Designing an antibody Fv against a RelE/ParE family toxin

The target is a type II toxin-antitoxin system RelE/ParE family toxin from Hymenobacter.

Target sequence: MSETARTVNLTETFLDGLAAIQAYQGQAEAAKGRQLSSAIVDFACDVIGAFPHAYPRHHIPQHPDRDYRRAVFRRDYVLIYRVTENEVTFLLIYGARQNPPDTLPE

Starting heavy chain (HC) and light chain (LC), each numbered sequentially: VH: EVQLVQSGAEVKKPGESLRISCKGSGYTFTDSYVEWVRQMPGKGLEWMGDIDPGDGDTTYSPSFQGHVTISADKSISTAYLQWSSLKASDTAMYYCARFEFDGWEREDYWGQGTLVTVSS VL: DIVMTQTPLSLPVTPGEPASISCKSSQSLGSLLGSLYFLTWYLQKPGQSPQLLIYWASNRYSGVPDRFSGSGSGTDFTLKISRVEAEDVGVYYCQNLKGGVFTFGQGTKLEIK

Predicted structure:
């Protein structure tokens, strides 16, 4: 593992996906939506941010030299992130039973 | 089933070289770090270092930096711990280990240990 | 490096009695957002590889009996065994997982007296 602490970055696309999940799951009870999104942020920042290499590599044919990873939260949500020496960047989140978005943020 | 299988016990003399192995199976070897842990006779566990087998990125405890070499051969799913010149103080049990996460939940895997005895 | 200090180092216990092991870290083991602590407990039974008991300071690993519990925060952590059984004999270790150097405590040897 790197000796340098990594900055955790949440991209606009990731935050948009998170907001959509919060809104959908909070339709009947808004507090449940907020609890879910808060738990996902805790997972991203506190677990993945500390152990970014503890999840399987996600191969992107267009970017074979980049270290992308795929983590699944509670069997329901897929998080896609990129790891560099100094940063962990969360690019995408979507429902595990939904089609992934057509494009990956850089 | 995930397994870490280590090479057999070694009896060596001071000054000899040695490489011991840890073979992973039942998972994608390059997806997680392999950890090395020493336990001297009658003593506690000591974290030695780890390696990402995917790119060879290696971290050493300061106590072990320069004294051992950690490496991996991903083509055969095997990590190594190596000494160029053994000392009697290297007599110990050596474990390899890995952990992974499934969401928040942790999975933990340990090899059976390799006993290294270094005596004149 | 984060120094992990366990007390006691030796713990003789009568079967059926509770046991408590302290682990103190030289720095906080709290996560970035404070949702967990990077503290792990292991048991090494005689002649065996270490086995995971508790992760994130308080989460019991799959298959670990509920008589084992972990607690604590910041720099102060405790492993408790509500009723010690003969199979619990061995050496207990805490381990820090914060940062890149994953140091162990010295170990606490639990024995039946």
């Amino acid at each position: 593992m790197s000796e340098t602490a990594r900055t955790v970055n949440l991209t606009e696309t990731f935050l948009d996906g998170l907001a959509a999940i919060q809104a959908y799951q909070g339709q009947a009870e808004a507090a449940k939506g907020r609890q879910l999104s808060s738990a996902i942020v805790d997972f991203a920042c506190d677990v993945i941010g500390a152990f970014p290499h503890a999840y399987p590599r996600h191969h992107i044919p267009q970017h074979p030299d980049r270290d992308y990873r795929r983590a699944v939260f509670r069997r329901d949500y897929v998080l896609i992130y990129r790891v560099t020496e100094n940063e962990v960047t969360f690019l995408l989140i979507y429902g595990a039973r939904q089609n992934p978005p057509d494009t990956l943020p850089e | 089933e995930v397994q870490l299988v280590q090479s057999g016990a070694e009896v060596k003399k001071p000054g000899e070289s040695l490489r011991i192995s840890c073979k992973g199976s039942g998972y994608t070897f390059t997806d997680s770090y392999v950890e090395w842990v020493r336990q001297m006779p009658g003593k506690g566990l000591e974290w030695m270092g780890d390696i990402d087998p995917g790119d060879g990125d290696t971290t050493y405890s300061p106590s072990f930096q320069g004294h051992v070499t950690i490496s991996a051969d991903k083509s055969i799913s095997t990590a190594y711990l190596q000494w160029s010149s053994l000392k009697a103080s290297d007599t110990a049990m050596y474990y390899c280990a890995r952990f992974e996460f499934d969401g928040w939940e942790r999975e933990d895997y340990w090899g059976q240990g390799t006993l290294v005895t270094v005596s004149s | 490096d984060i120094v992990m200090t366990q007390t006691p180092l030796s713990l003789p216990v009568t079967p059926g009695e509770p046991a408590s092991i302290s682990c103190k870290s030289s720095q906080s083991l709290g996560s970035l957002l404070g949702s967990l602590y990077f503290l792990t407990w292991y048991l090494q039974k005689p002649g065996q590889s270490p086995q995971l008991l508790i992760y994130w300071a308080s989460n019991r690993y799959s298959g670990v009996p509920d008589r084992f519990s972990g607690s604590g925060s910041g720099t102060d952590f405790t492993l408790k065994i509500s009723r010690v059984e003969a199979e619990d004999v061995g050496v207990y270790y805490c381990q820090n997982l914060k940062g890149g150097v994953f140091t162990f405590g010295q170990g606490t040897k639990l024995e039946i007296k």

All structures and binding outcomes here are predicted rather than measured.

1. Problem: This mutant swaps HC F to G at position 101 and LC L to M at position 36. The phenylalanine touches target F51, A54 and Y55; the leucine, target D46. Should it bind worse than the starting design? Solution: Yes, far worse by prediction, so both swaps are dropped. No reliable complex emerges. Losing the ring may remove support here, but neither swap is tested alone.

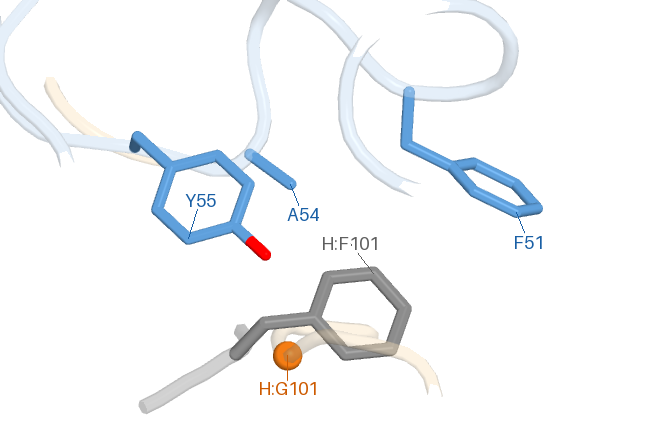
HC F to G at position 101, overlaid near target F51, A54 and Y55, with the old side chain gray, the new orange and the target blue. In every panel, a dashed line is a polar contact in that particular model; the text goes by what most predictions agree on, which may be fewer bonds.

2. Problem: HC D57 has no stable target contact. Would D to E at position 57 weaken binding? Solution: No, predicted binding is about the same, so the starting design stays. Glutamate also finds no lasting partner, which probably explains the tie.

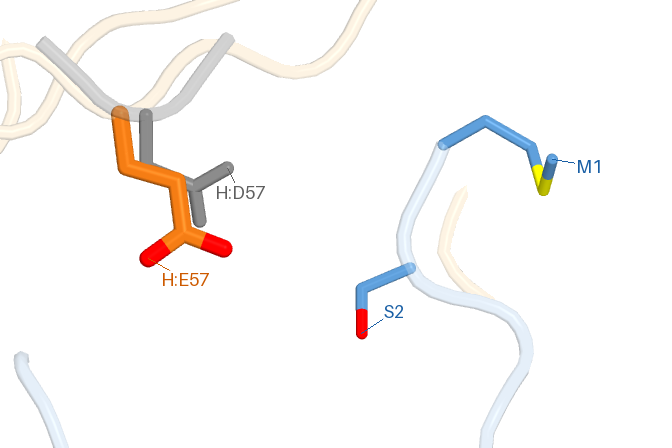
HC D to E at position 57, with target M1 and S2.

3. Problem: HC F to Y at position 101 joins LC L to P at position 33 and L to S at position 97. HC F101 and LC L97 touch target F51, while LC L33 hydrogen-bonds through its backbone to target D46. Does affinity improve? Solution: No, predicted affinity is far poorer, with no dependable placement. Proline lacks a backbone NH and may disrupt the loop's bonding.

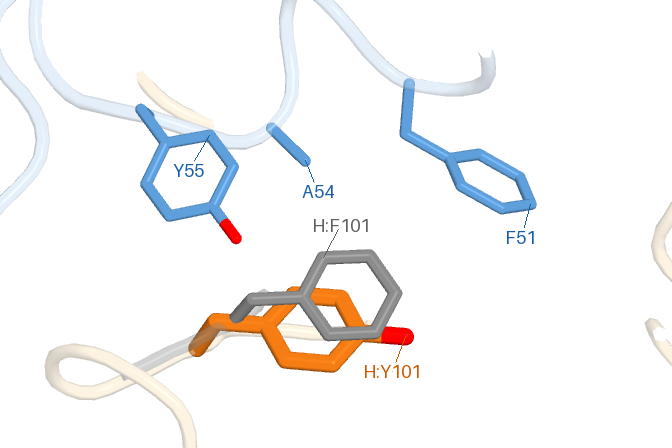
HC F to Y at position 101, overlaid near target F51, A54 and Y55.

4. Problem: The LC takes L to D at position 33 and F to H at position 102. The leucine contacts target V41, C45 and D46; the phenylalanine, target M1. Which way would binding move? Solution: Sharply downward, the prediction says. The arrangement is uncertain, but target D46 could repel the new aspartate.

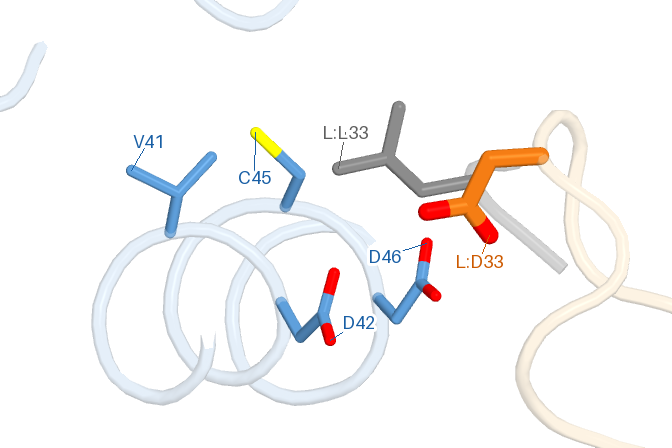
LC L to D at position 33, overlaid near target V41, C45 and D46.

5. Problem: HC G54 only grazes target R57. Is G to Y at position 54 harmful or helpful? Solution: Helpful by prediction, making this the best design so far. Tyrosine rests against target R57 and D67, and HC F101 gains a backbone hydrogen bond with target A54. The ring probably fills unused space.

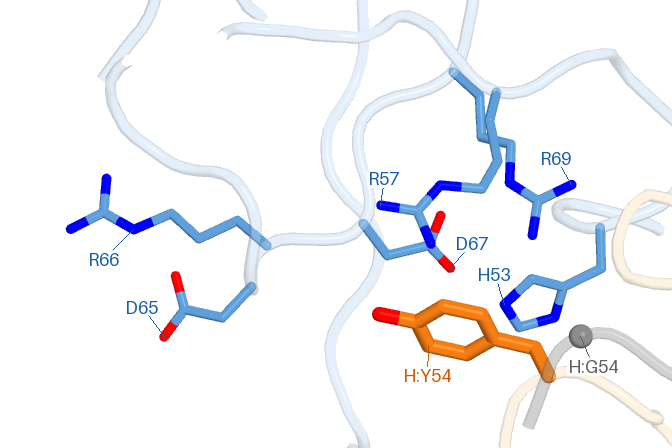
HC G to Y at position 54, with target H53, R57 and D67.

6. Problem: The LC takes L to S at position 32 and L to M at position 36. The first leucine's backbone bonds to target D46; the second skims target D46 and V47. Should binding worsen? Solution: No, it is predicted to improve, and both swaps are kept. The binder shifts: serine hydrogen-bonds to target D42 and D46, methionine meets target D42 and F43, and HC Y54 leaves target R57. A hydroxyl plausibly suits this acidic helix, though the swaps cannot be credited separately.

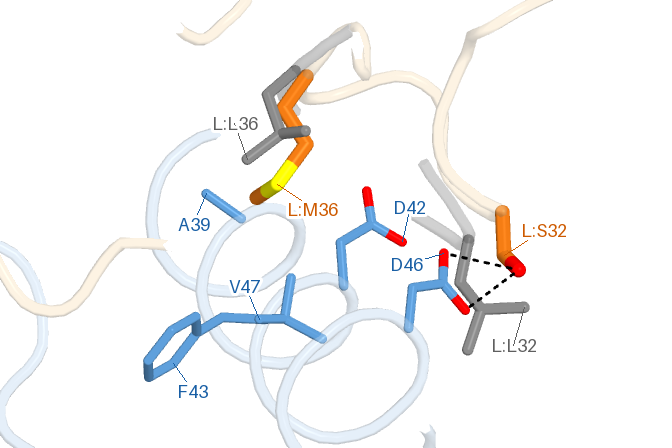
LC L to S at position 32 and L to M at position 36, overlaid near target D42, F43 and D46.

7. Problem: The HC takes T to N at position 58 and F to G at position 101. The threonine has no steady partner; the phenylalanine touches target V47 and bonds through its backbone to target Y55. Would this bind less well than the best design so far? Solution: Yes, far less well in the model, which finds no convincing complex. Glycine may loosen the loop with nothing to compensate.

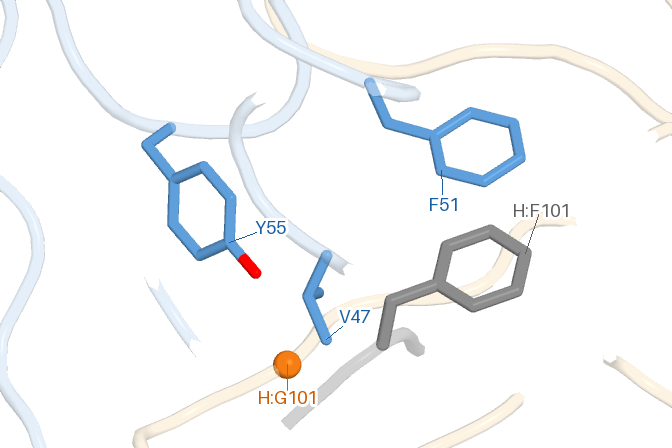
HC F to G at position 101, overlaid near target V47, F51 and Y55.

8. Problem: HC T to N at position 58, a site without steady contacts, accompanies LC S to A at position 35. The serine touches target A39 and hydrogen-bonds to target D42. Is affinity better? Solution: No, computed affinity is much poorer and the placement unresolved. Losing serine's hydroxyl is a plausible cause.

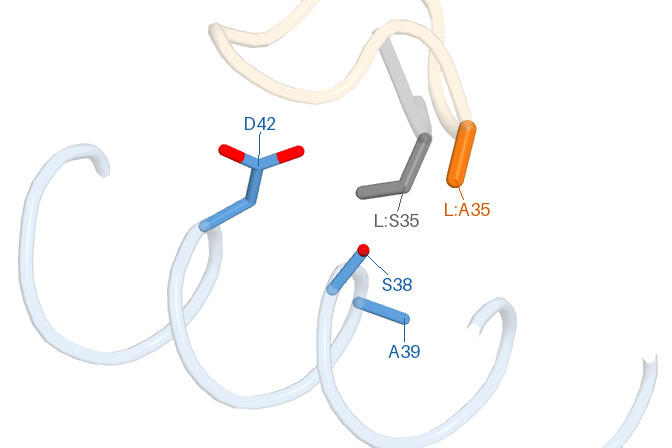
LC S to A at position 35, overlaid near target S38, A39 and D42.

9. Problem: HC D to L at position 31 joins LC S to V at position 32 and G to K at position 34. The aspartate salt-bridges target R69, and both LC residues bond to target D42. Where would binding go? Solution: Far downward by prediction, without a trustworthy structure. Losing the bridge and crowding the LC loop may both contribute.

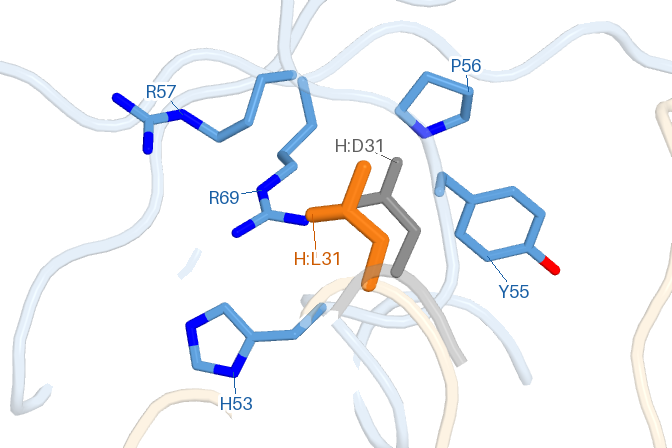
HC D to L at position 31, overlaid near target Y55 and R69.

10. Problem: HC E to K at position 105 comes with LC S to G at position 35. The glutamate pairs with target R75; the serine, with target D42. Is this harmful or helpful? Solution: Very harmful, as modelled. New contacts are unclear, but lysine could repel target R75, and glycine offers no hydroxyl.

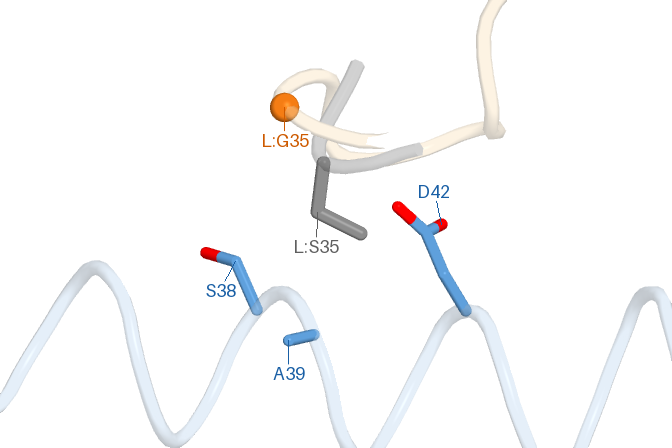
LC S to G at position 35, overlaid near target A39 and D42.

11. Problem: The LC takes S to T at position 31 and G to A at position 34. Both original residues hydrogen-bond to target D42. Should this mutant bind worse? Solution: Yes, it is expected to bind far worse and has no settled placement. The loop may have little room for extra methyl groups.

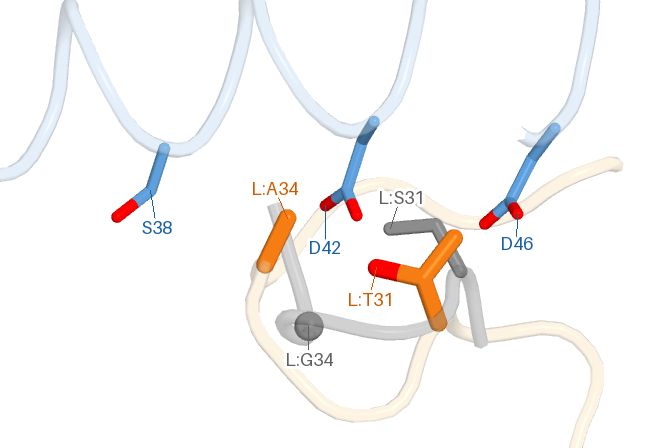
LC S to T at position 31 and G to A at position 34, overlaid near target D42.

12. Problem: The HC takes D to L at position 52, Y to T at position 54 and F to G at position 101. The aspartate bonds to target H53, the tyrosine to target D67, and the phenylalanine's backbone to target Y55. Would binding weaken? Solution: Yes, greatly, the prediction says. No credible complex appears, perhaps partly because the polar contacts around target H53 are disturbed.

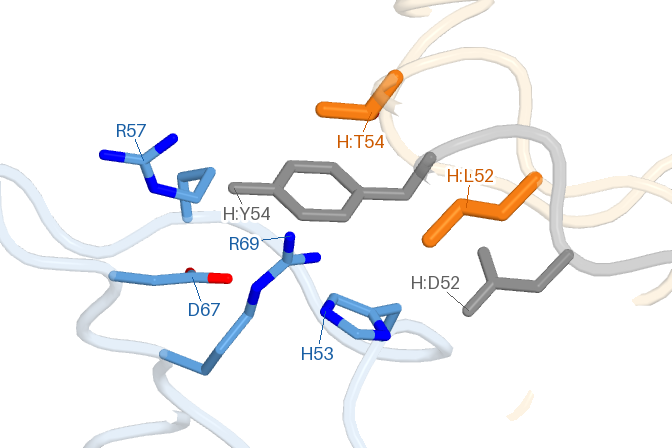
HC D to L at position 52 and Y to T at position 54, with target H53 and D67.

13. Problem: HC D to Y at position 52 and Y to F at position 54 join LC S to T at position 35. The originals bond to target H53, D67 and D42, respectively. Does affinity rise? Solution: No, predicted affinity falls steeply. Threonine keeps the bonds to target D42, and phenylalanine moves to target R57. The new tyrosine bonds to target R69, which loses its salt bridge with HC D31. That rearrangement may explain the drop.

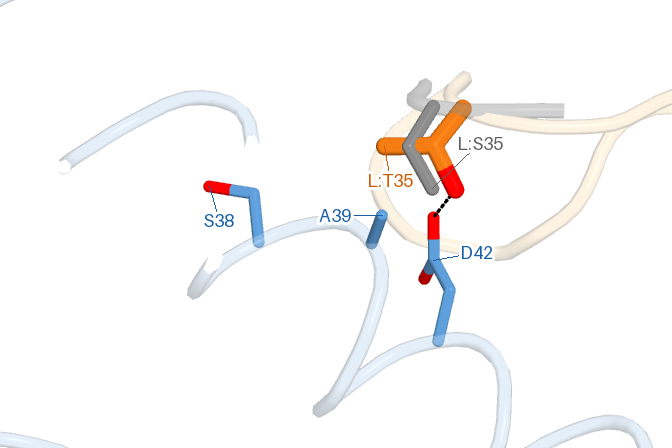
LC S to T at position 35, with target S38, A39 and D42.

14. Problem: HC Y to W at position 33 accompanies LC S to G at position 35. The tyrosine lies against target F51 and A54; the serine holds target D42. Which direction would binding take? Solution: Steeply downward in the model. Tryptophan meets target M1 and H53 instead, glycine has no lasting contact, and HC D31 loses its salt bridge. Both chains seem to lose anchorage.

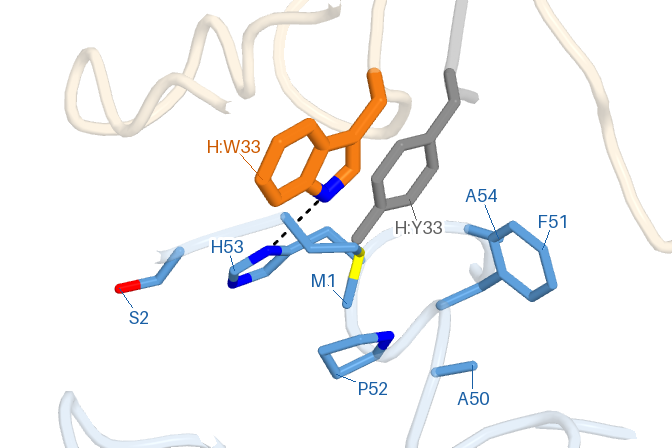
HC Y to W at position 33, with target M1, F51, H53 and A54.

15. Problem: The HC takes Y to S at position 54 and F to Y at position 101. The former site contacts target H53 and D67; the latter, target V47 and Y55. Does this hurt or help? Solution: It is predicted to hurt badly. Serine bonds to target H53, and the new tyrosine leans on target Y55. Lost hydrogen bonds to target D67 and Y55 may outweigh these contacts.

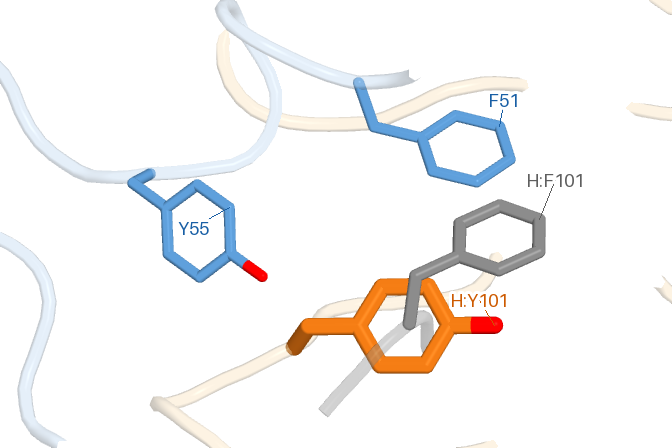
HC F to Y at position 101, overlaid near target F51 and Y55.

16. Problem: HC D to H at position 31 joins LC S to Y at position 31. The aspartate pairs with target R69; the serine, with target D42. Should binding suffer? Solution: Yes, severely by prediction, with no clear docking arrangement. Histidine probably forfeits the salt bridge, and tyrosine may crowd the helix.

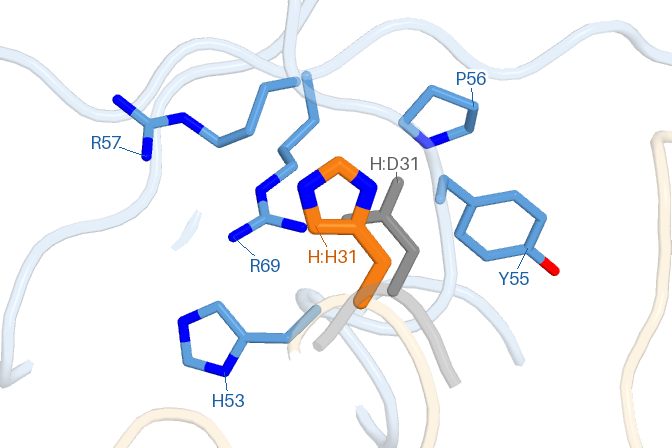
HC D to H at position 31, overlaid near target Y55 and R69.

17. Problem: The HC takes D to R at position 57, T to N at position 58 and F to G at position 101. The aspartate now bonds to target S2, the threonine has no steady partner, and the phenylalanine contacts target V47 and Y55. Would this bind less well than the best design so far? Solution: No, it is predicted to bind better, and all three swaps are kept. Arginine bonds to the backbone of target E85 and lies against target R6 despite their like charges. Glycine makes a backbone bond with target A54, while asparagine remains unengaged. Only the arginine distinguishes this from mutant 7, so its added reach probably makes the glycine affordable.

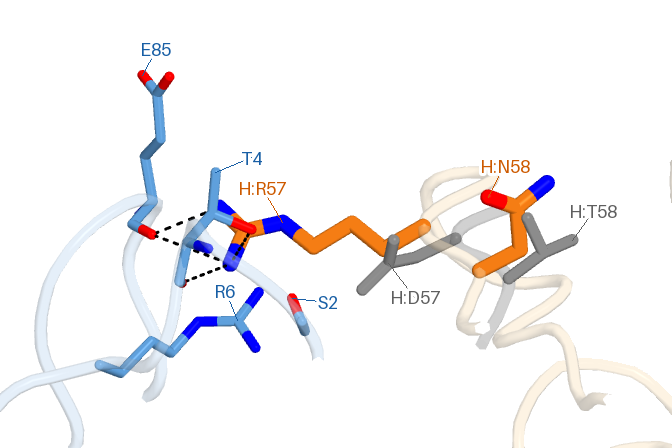
HC D to R at position 57 and T to N at position 58, with target S2, R6 and E85.

Mutant 17, which also carries the swaps of mutants 5 and 6, is the best overall and is predicted to bind far better than the start.

Final sequence: VH: EVQLVQSGAEVKKPGESLRISCKGSGYTFTDSYVEWVRQMPGKGLEWMGDIDPYDGRNTYSPSFQGHVTISADKSISTAYLQWSSLKASDTAMYYCARFEGDGWEREDYWGQGTLVTVSS VL: DIVMTQTPLSLPVTPGEPASISCKSSQSLGSSLGSMYFLTWYLQKPGQSPQLLIYWASNRYSGVPDRFSGSGSGTDFTLKISRVEAEDVGVYYCQNLKGGVFTFGQGTKLEIK

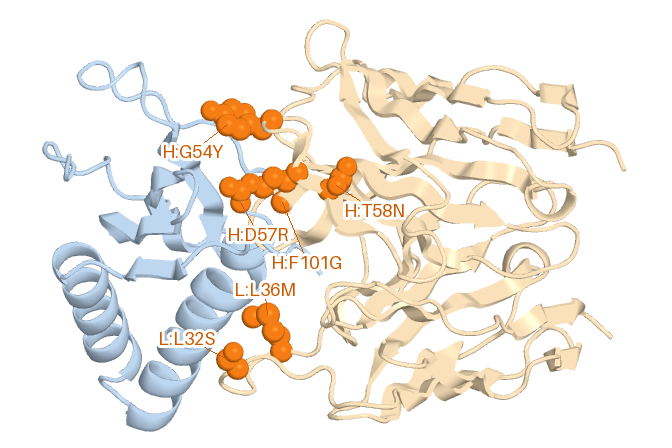
The final complex, with the target pale blue, the binder pale orange and changed side chains as orange spheres.

What does this target want? Along its helix bearing D42 and D46, the predictions favor small hydrogen-bonding residues: LC S31, S32, G34 and S35. Hydrophobic LC L33, M36, F38 and W56 pack alongside. Target F51 takes aromatic partners in HC Y33, HC F99 and LC F102. HC D52 and Y54 hold target H53, and HC W104 lies against target F73 and R74. Acidic HC D31, D55 and E105 pair with target R69, R6 and R75, respectively, while the long HC R57 reaches the backbone of target E85.

The predictions disfavor mutants that crowd the LC loop, strip its hydroxyls, remove those salt bridges or shrink HC Y54, although this evidence comes from combined swaps. Glycine at HC position 101 is favored only in the mutant that also carries HC R57.